# Fitting a helical minibinder to a DUF2384 domain-containing protein

A phenylalanine projects from a helix of the target, a DUF2384 domain-containing protein, forming a hydrophobic patch with a nearby methionine and leucine. Polar and charged side chains line the edges, and a 94-residue minibinder lays its first helix across the patch. All structures and binding effects described here are computed, not measured.

Target sequence: MPTSSPAFPPREQLDAPDAGRVALKFFFNLMERWGCSAEQQRTLLGGVGNTTFYKYKHLPNIRLPNDTLERISYLMGIHKALSIIFSNSRERAYTWVSSPNTAAPFNGRTALDYMLAGRVVDIADVRRYLDGVRG

Starting binder: SEEELKKEAERLAAEILDTALDVLQFIAKNNGVKITPEQMKAVEEELSKYLSEMIEDAEKKGQLQELINFFKQYRDVVAIMLTAKGVAILKKLQ

This is the structural model for those sequences.
Amino acid sequence: MPTSSPAFPPREQLDAPDAGRVALKFFFNLMERWGCSAEQQRTLLGGVGNTTFYKYKHLPNIRLPNDTLERISYLMGIHKALSIIFSNSRERAYTWVSSPNTAAPFNGRTALDYMLAGRVVDIADVRRYLDGVRG
Amino acid sequence: SEEELKKEAERLAAEILDTALDVLQFIAKNNGVKITPEQMKAVEEELSKYLSEMIEDAEKKGQLQELINFFKQYRDVVAIMLTAKGVAILKKLQ
């Protein structure tokens, strides 16, 4: 985690498993709401194998690789953006990711399908799209 | 001006705090944890104080622009860390 400024929290939090555990709890709760399969969840986490996925679901106090933490942070930003955009309907906020979208960059795909390409940049692109929708 | 930078840092911090509190409530709801309005207010106040102290420290060191850039670049990661702090605070209140 690059912190080119004086010691701000993310650098020190790299060694704090509490942040990893909270991030994973958020992720798995979101996955239940989005209805993602275990395979889809592993893809969103960075293509993790079954052993790592089991550890993430069941073991406490796990340190996450920076890539995985970054992926979850983008998903959290997406969740927050959708809650703002669809403030009147949690159902619409949760189903948006699986609804086909003609706008670039989706071009008829769902945002979930777009993110399932599996790179962190694919998740970041959706986060950026939603920032633009909010204004 | 330093006053304008401080206000911008405070606005960004408020947005990040709002995200962290929403995530805390999301996690609590999905795990059957009830949070009273009084508990939520206490968590908000402690997290707000933490952020205010960070801004004041940056102001004393002449680093408000660096803090602003940091908040803009890492806002969602900072929100995760604040959520973790909020969980710890909430556990002490319950």
């Amino acid at each position: 985690m690059p912190t080119s400024s004086p010691a701000f929290p993310p650098r020190e939090q790299l060694d704090a498993p509490d942040a990893g555990r909270v991030a994973l709890k958020f992720f798995f709760n979101l996955m239940e709401r989005w209805g993602c399969s275990a395979e889809q969840q592993r893809t969103l986490l960075g293509g993790v194998g079954n052993t790592t996925f089991y550890k993430y679901k069941h073991l406490p106090n796990i340190r996450l690789p920076n890539d995985t933490l970054e992926r979850i942070s983008y998903l959290m930003g997406i969740h927050k953006a959708l809650s703002i955009i669809f403030s009147n309907s949690r159902e619409r906020a949760y189903t948006w990711v699986s609804s086909p979208n003609t706008a670039a960059p989706f071009n008829g795909r769902t945002a979930l399908d777009y993110m399932l390409a599996g790179r962190v940049v694919d998740i970041a692109d959706v986060r950026r799209y939603l920032d633009g929708v909010r204004g | 001006s330093e006053e304008e930078l401080k206000k911008e840092a405070e606005r960004l911090a408020a947005e990040i705090l709002d995200t962290a509190l929403d995530v805390l409530q999301f996690i609590a709801k999905n795990n059957g944890v009830k949070i009273t309005p009084e508990q939520m207010k206490a968590v908000e106040e402690e997290l707000s104080k933490y952020l205010s102290e960070m801004i004041e420290d940056a102001e004393k060191k002449g680093q408000l622009q660096e803090l602003i850039n940091f908040f803009k670049q890492y806002r969602d990661v900072v929100a995760i860390m604040l959520t973790a702090k909020g969980v710890a605070i909430l556990k002490k209140l319950q």

Each variant is built on the best design so far, the incumbent, and judged against it.

## Helix 1 and the hydrophobic patch

The first mutation is F26L in helix 1. The binder's F26 rests against the target's own F26, the phenylalanine of the patch, along with target N29, L30, R33, H79 and Y94. With leucine in its place, predicted affinity is conserved, and the starting design stays. Leucine reaches only target F26 and N29, which suggests that the ring's wider contacts add little here, or that shifts among its neighbours compensate.

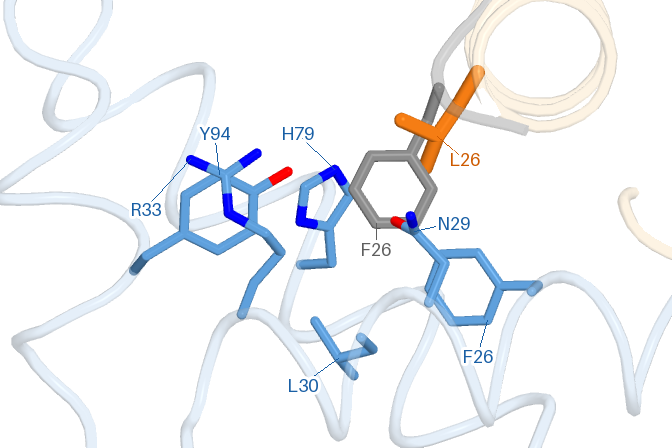
Binder mutation F26L, with the old side chain in gray, the new one in orange, and target F26, N29, L30, R33, H79 and Y94 in blue. Only one of the repeated predictions is pictured each time, with dashes for its possible hydrogen bonds; the text follows the consensus of the predictions, so the two can differ.

D22S and N30S together shorten two polar residues of helix 1. Binder D22 forms a salt bridge with target K80, while binder N30 touches target N29 and hydrogen-bonds to R33. Applied to the incumbent, the pair is predicted to disfavor binding and is dropped. The serines keep neither polar link, and binder N31 also loses its hydrogen bond to target N29. Serine is probably too short, though the cost cannot be assigned to either mutation alone.

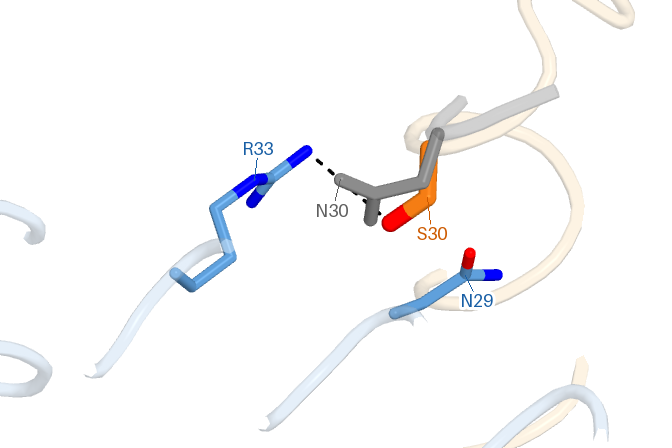
Binder mutation N30S beside target N29 and R33.

I27L moves a branch point in a helix 1 side chain that lies against target K25 and F26. In the model, it makes the binder stickier toward the target, and this variant becomes the incumbent. Leucine has the same partners, so the contacts do not explain the gain. Its greater preference for helices may contribute.

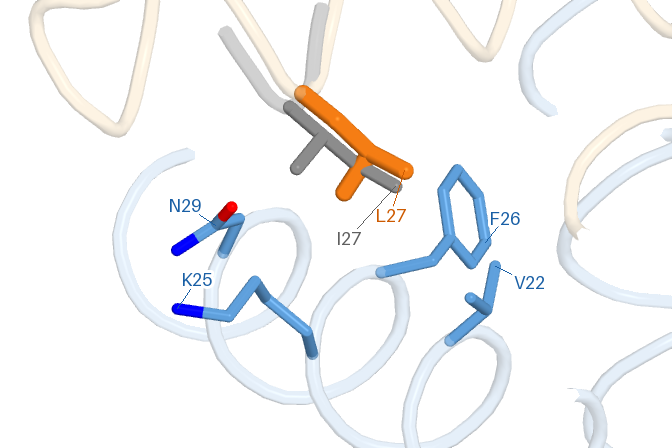
Binder mutation I27L among target V22, K25, F26 and N29.

## The far end of helix 3

A84M lengthens a helix 3 alanine that sits against target A19 and V22. In the computed complex, this variant binds far less favorably than the incumbent. Methionine keeps both partners and reaches target D18, while binder I80 loses contact with target L69. Extra nonpolar bulk may screen the aspartate from water without satisfying its charge, or disturb the seating of the helix.

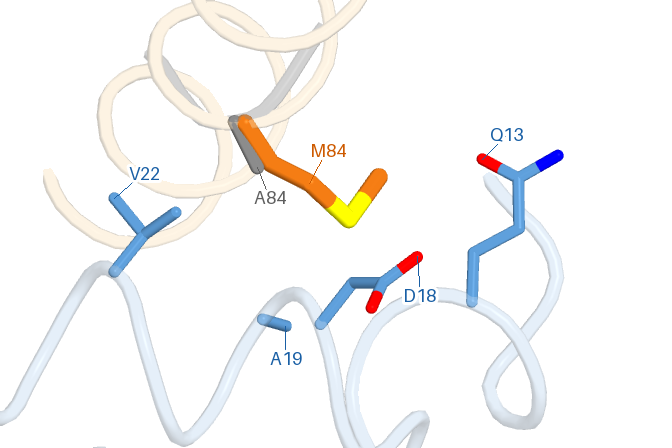
Binder mutation A84M near target Q13, D18, A19 and V22.

A84V puts a compact, branched side chain on the same spot over target A19 and V22. It is a predicted loss for binding, though a smaller one, and alanine stays. Valine also meets target D18, and binder I80 now parts from target A23. Again, a greasy group beside a carboxylate is a plausible cause.

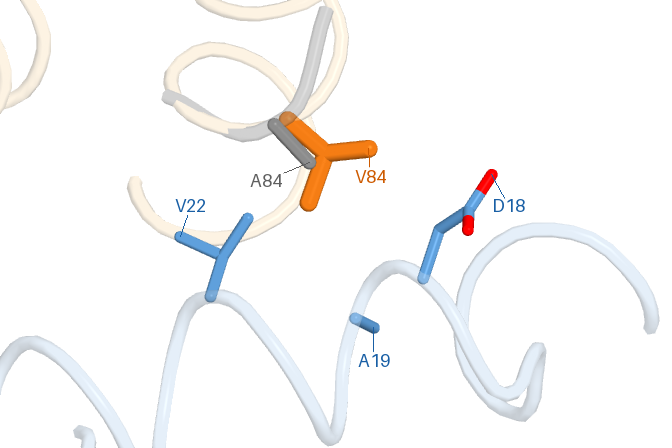
Binder mutation A84V with target D18, A19 and V22.

Next door, K85M removes the charge from a lysine that only grazes target Q13. The prediction is that this is probably a neutral change, and it is not kept. Methionine finds no lasting partner, so the position seems to lie outside the working interface.

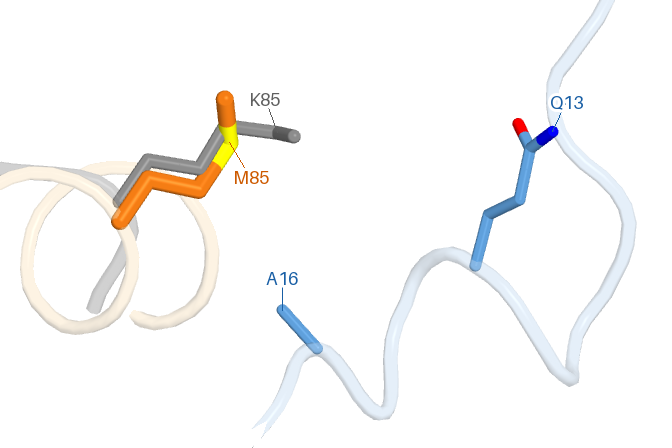
Binder mutation K85M near target Q13 and A16.

## The central faces of helices 1 and 3

V23K places a charge on helix 1 where valine nestles against target F26 and M76. Introduced into the binder, it leaves predicted affinity severely compromised, so valine stays. Lysine keeps those partners, extends to target H79 and K80, and hydrogen-bonds to H79, while binder F26 loses target L30 and R33. The hydrogen bond probably cannot repay the cost of bringing a charge onto a hydrophobic patch and close to another lysine.

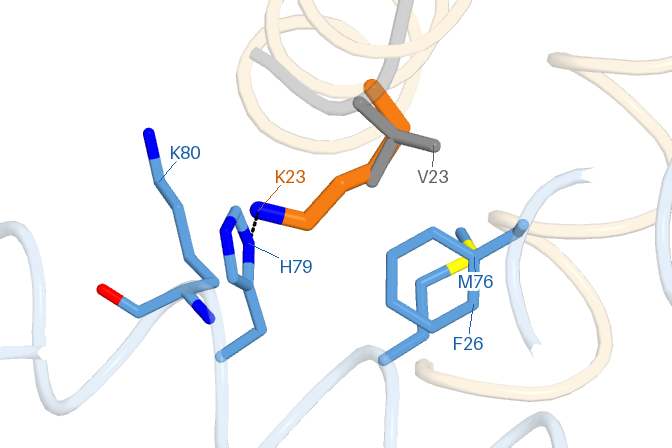
Binder mutation V23K among target F26, M76, H79 and K80.

V77R places a charge on helix 3 where valine touches target L14. This mutation is computed to favor binding and joins I27L in the incumbent. Arginine lies along target L69 and S73, hydrogen-bonds to N66 and forms a salt bridge with D15, although it also approaches the positive R11. Elsewhere, binder M54, D57 and Q63 pick up contacts with the target's N-terminal loop at A7 and F8. The longer side chain likely helps by reaching surface that valine cannot.

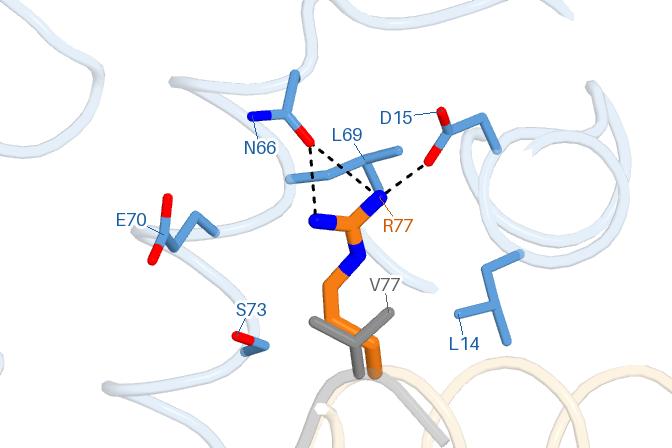
Binder mutation V77R with target L14, D15, N66, L69 and S73.

F26W and I80V alter both helices at once. Binder F26 spans the patch from target F26 to Y94, and binder I80 contacts target A19, A23, S73 and M76. Together they render the modelled binder stickier, and both are carried forward. Tryptophan keeps most of the old ring's partners, gives up target R33 and hydrogen-bonds to target Y94. Valine retains all but target A23. An indole suits a hydrophobic patch with a hydroxyl at its edge, but neither mutation is tested alone, so the credit belongs to the pair.

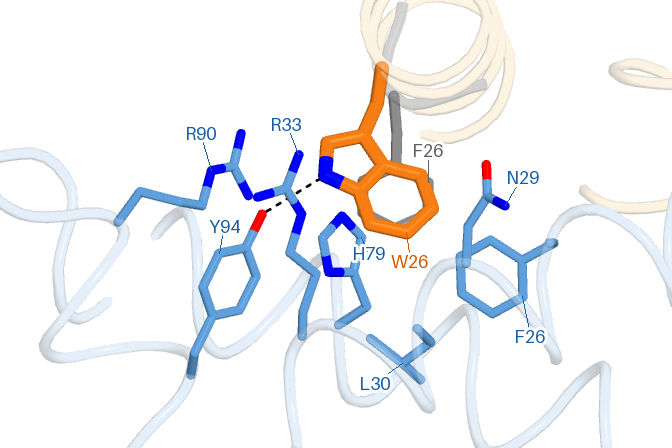
Binder mutation F26W among target F26, N29, L30, H79 and Y94.

## Around the rim of the site

A84R replaces the helix 3 alanine, which now touches target D18 and V22. In the computed complex, the variant binds about as favorably as the incumbent, which stays. Arginine adds target A19, while binder V80 loses it. Size alone therefore seems not to explain the methionine and valine results. A flexible, positive side chain may be more acceptable beside target D18, although no salt bridge appears and the surrounding binder has also changed.

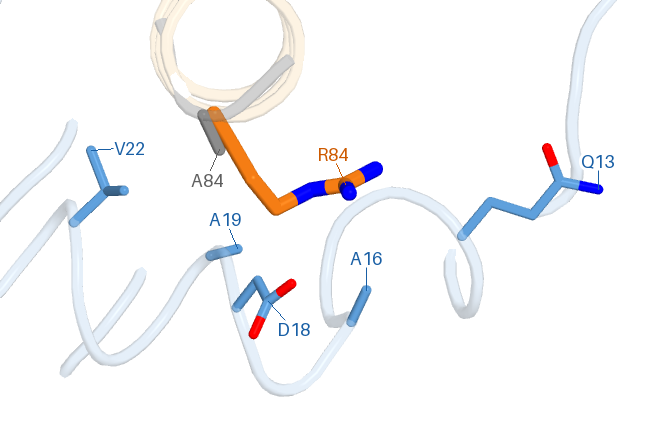
Binder mutation A84R near target D18, A19 and V22.

M81F swaps a helix 3 methionine resting on target L14 for an aromatic ring. It is predicted to be binding-neutral and is not adopted. Phenylalanine meets the same leucine while binder R77 loses touch with it, so one hydrophobic covering seems to serve as well as another.

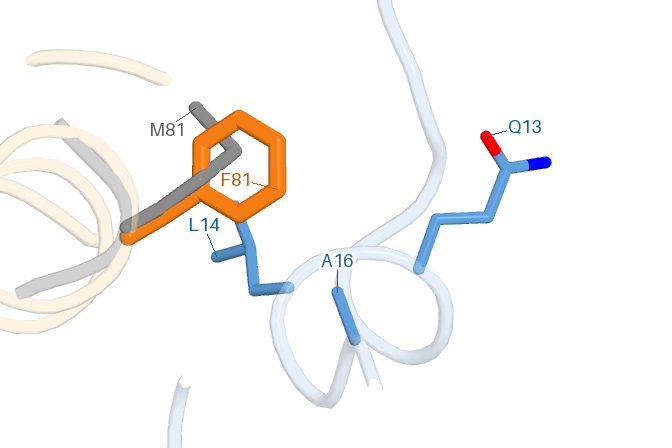
Binder mutation M81F beside target Q13, L14 and A16.

N30Y enlarges the helix 1 asparagine that hydrogen-bonds to target N29 and R33. By the calculation, this is probably a neutral change, and asparagine stays. Tyrosine leans on target N29 and E32 and hydrogen-bonds to E32, apparently trading one polar arrangement for another of similar worth.

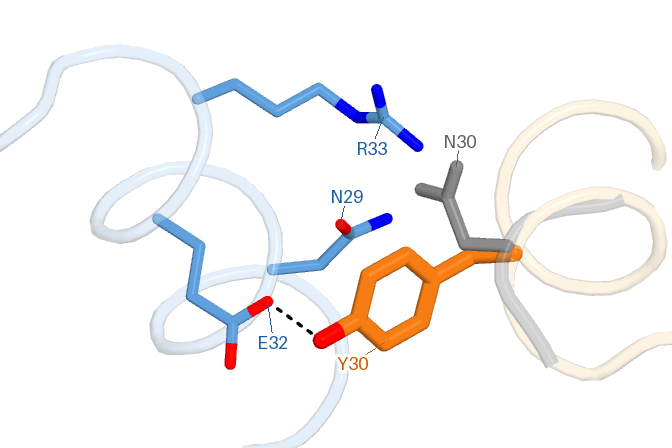
Binder mutation N30Y with target N29, E32 and R33.

R77M removes the charged tip that links helix 3 to target D15 and N66, on a side chain that also lies against target L14, L69 and S73. With methionine there, expected affinity is conserved, and the incumbent keeps arginine. Methionine preserves the packing and adds target E70, without either polar link. This suggests that reach matters more at this position than the salt bridge, whose benefit may be offset by nearby target R11.

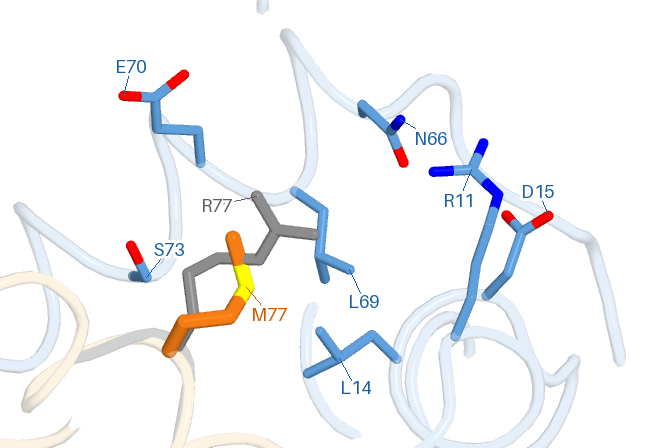
Binder mutation R77M among target R11, L14, D15, N66, L69, E70 and S73.

L27I and D57S come together. Binder L27 contacts target K25, F26 and N29, while binder D57, in helix 2, only brushes target A7. Applied to the incumbent, the pair is computed to be binding-neutral and is set aside. Isoleucine holds only target F26, serine has no stable partner, and binder A58 and Q63 gain contact with target F8. Those loop contacts may offset the loss of leucine, or leucine may matter less in this background; the pair cannot tell us which.

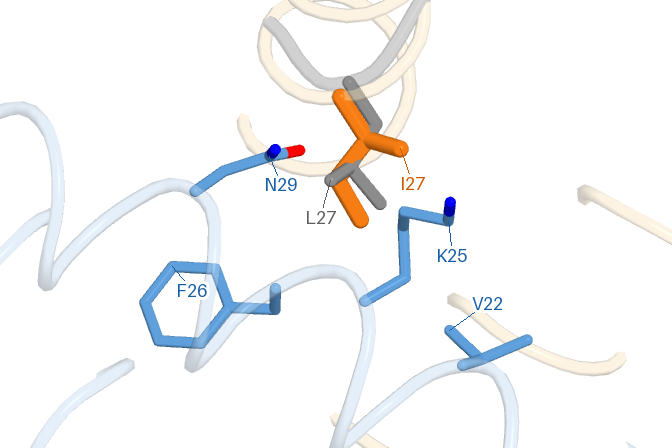
Binder mutation L27I beside target V22, K25, F26 and N29.

## The target's flanking lysine and N-terminal loop

D18E lengthens the helix 1 aspartate that forms a salt bridge with target K80. It leaves the modelled binder no more or less sticky, so aspartate stays. Glutamate keeps the bridge and also lies against the lysine, whose flexibility probably accommodates either length of acid.

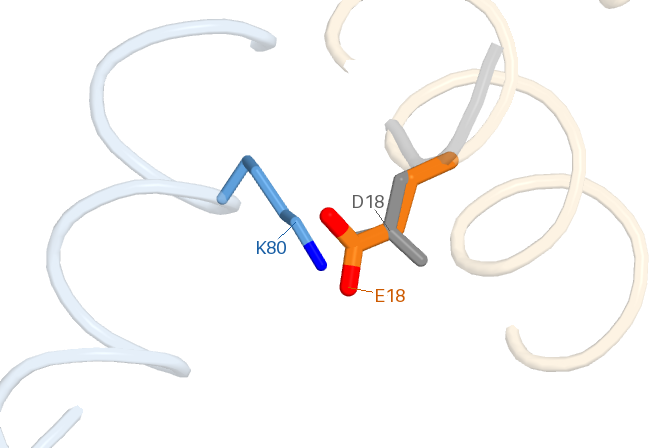
Binder mutation D18E with target K80.

F70Y adds a hydroxyl to the helix 3 ring that sits against target F8, P9 and L14. The variant is predicted to bind as favorably as the incumbent and is not kept. Tyrosine retains target F8 and P9 and hydrogen-bonds to the P9 backbone, but loses L14. The new bond and the lost packing may roughly cancel.

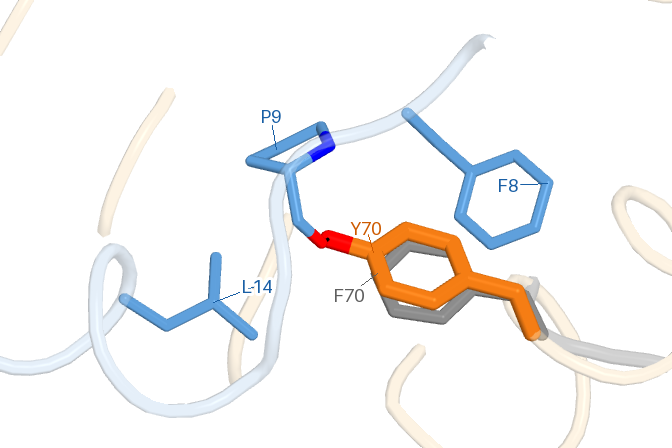
Binder mutation F70Y near target F8, P9 and L14.

## The whole interface

The best design carries F26W, I27L, V77R and I80V. It is predicted to bind far better than the start, and its interface is modelled with confidence.

Final binder: SEEELKKEAERLAAEILDTALDVLQWLAKNNGVKITPEQMKAVEEELSKYLSEMIEDAEKKGQLQELINFFKQYRDRVAVMLTAKGVAILKKLQ

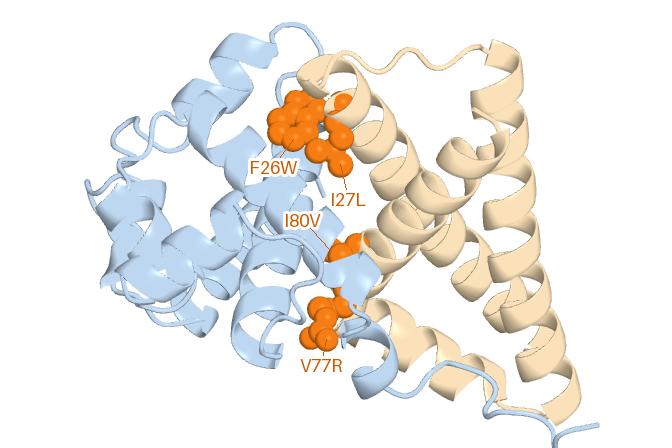
The final complex, with the target in pale blue, the binder in pale orange and the side chains that differ from the start as orange spheres.

The predictions favor a hydrophobic face on helix 1 over target F26, L30 and M76: valine at binder position 23, leucine at 27, and tryptophan at 26 in combination with valine at 80 on helix 3. Around that face, they favor acids at binder 18 and 22 for target K80, and a side chain at 30 long enough to hydrogen-bond to the rim.

On helix 3, they favor a long side chain at 77, arginine or methionine, that reaches target L69 and S73. A ring at binder 70 covers target F8 and P9, and a hydrophobic residue at 81 covers target L14. Binder D76 pairs with target R127, though no variant tests its worth. Alanine suffices at binder 84, where arginine is also tolerated.

The changes to avoid, on these predictions, are lysine at binder 23, larger nonpolar residues at 84, and shortening both 22 and 30 to serine.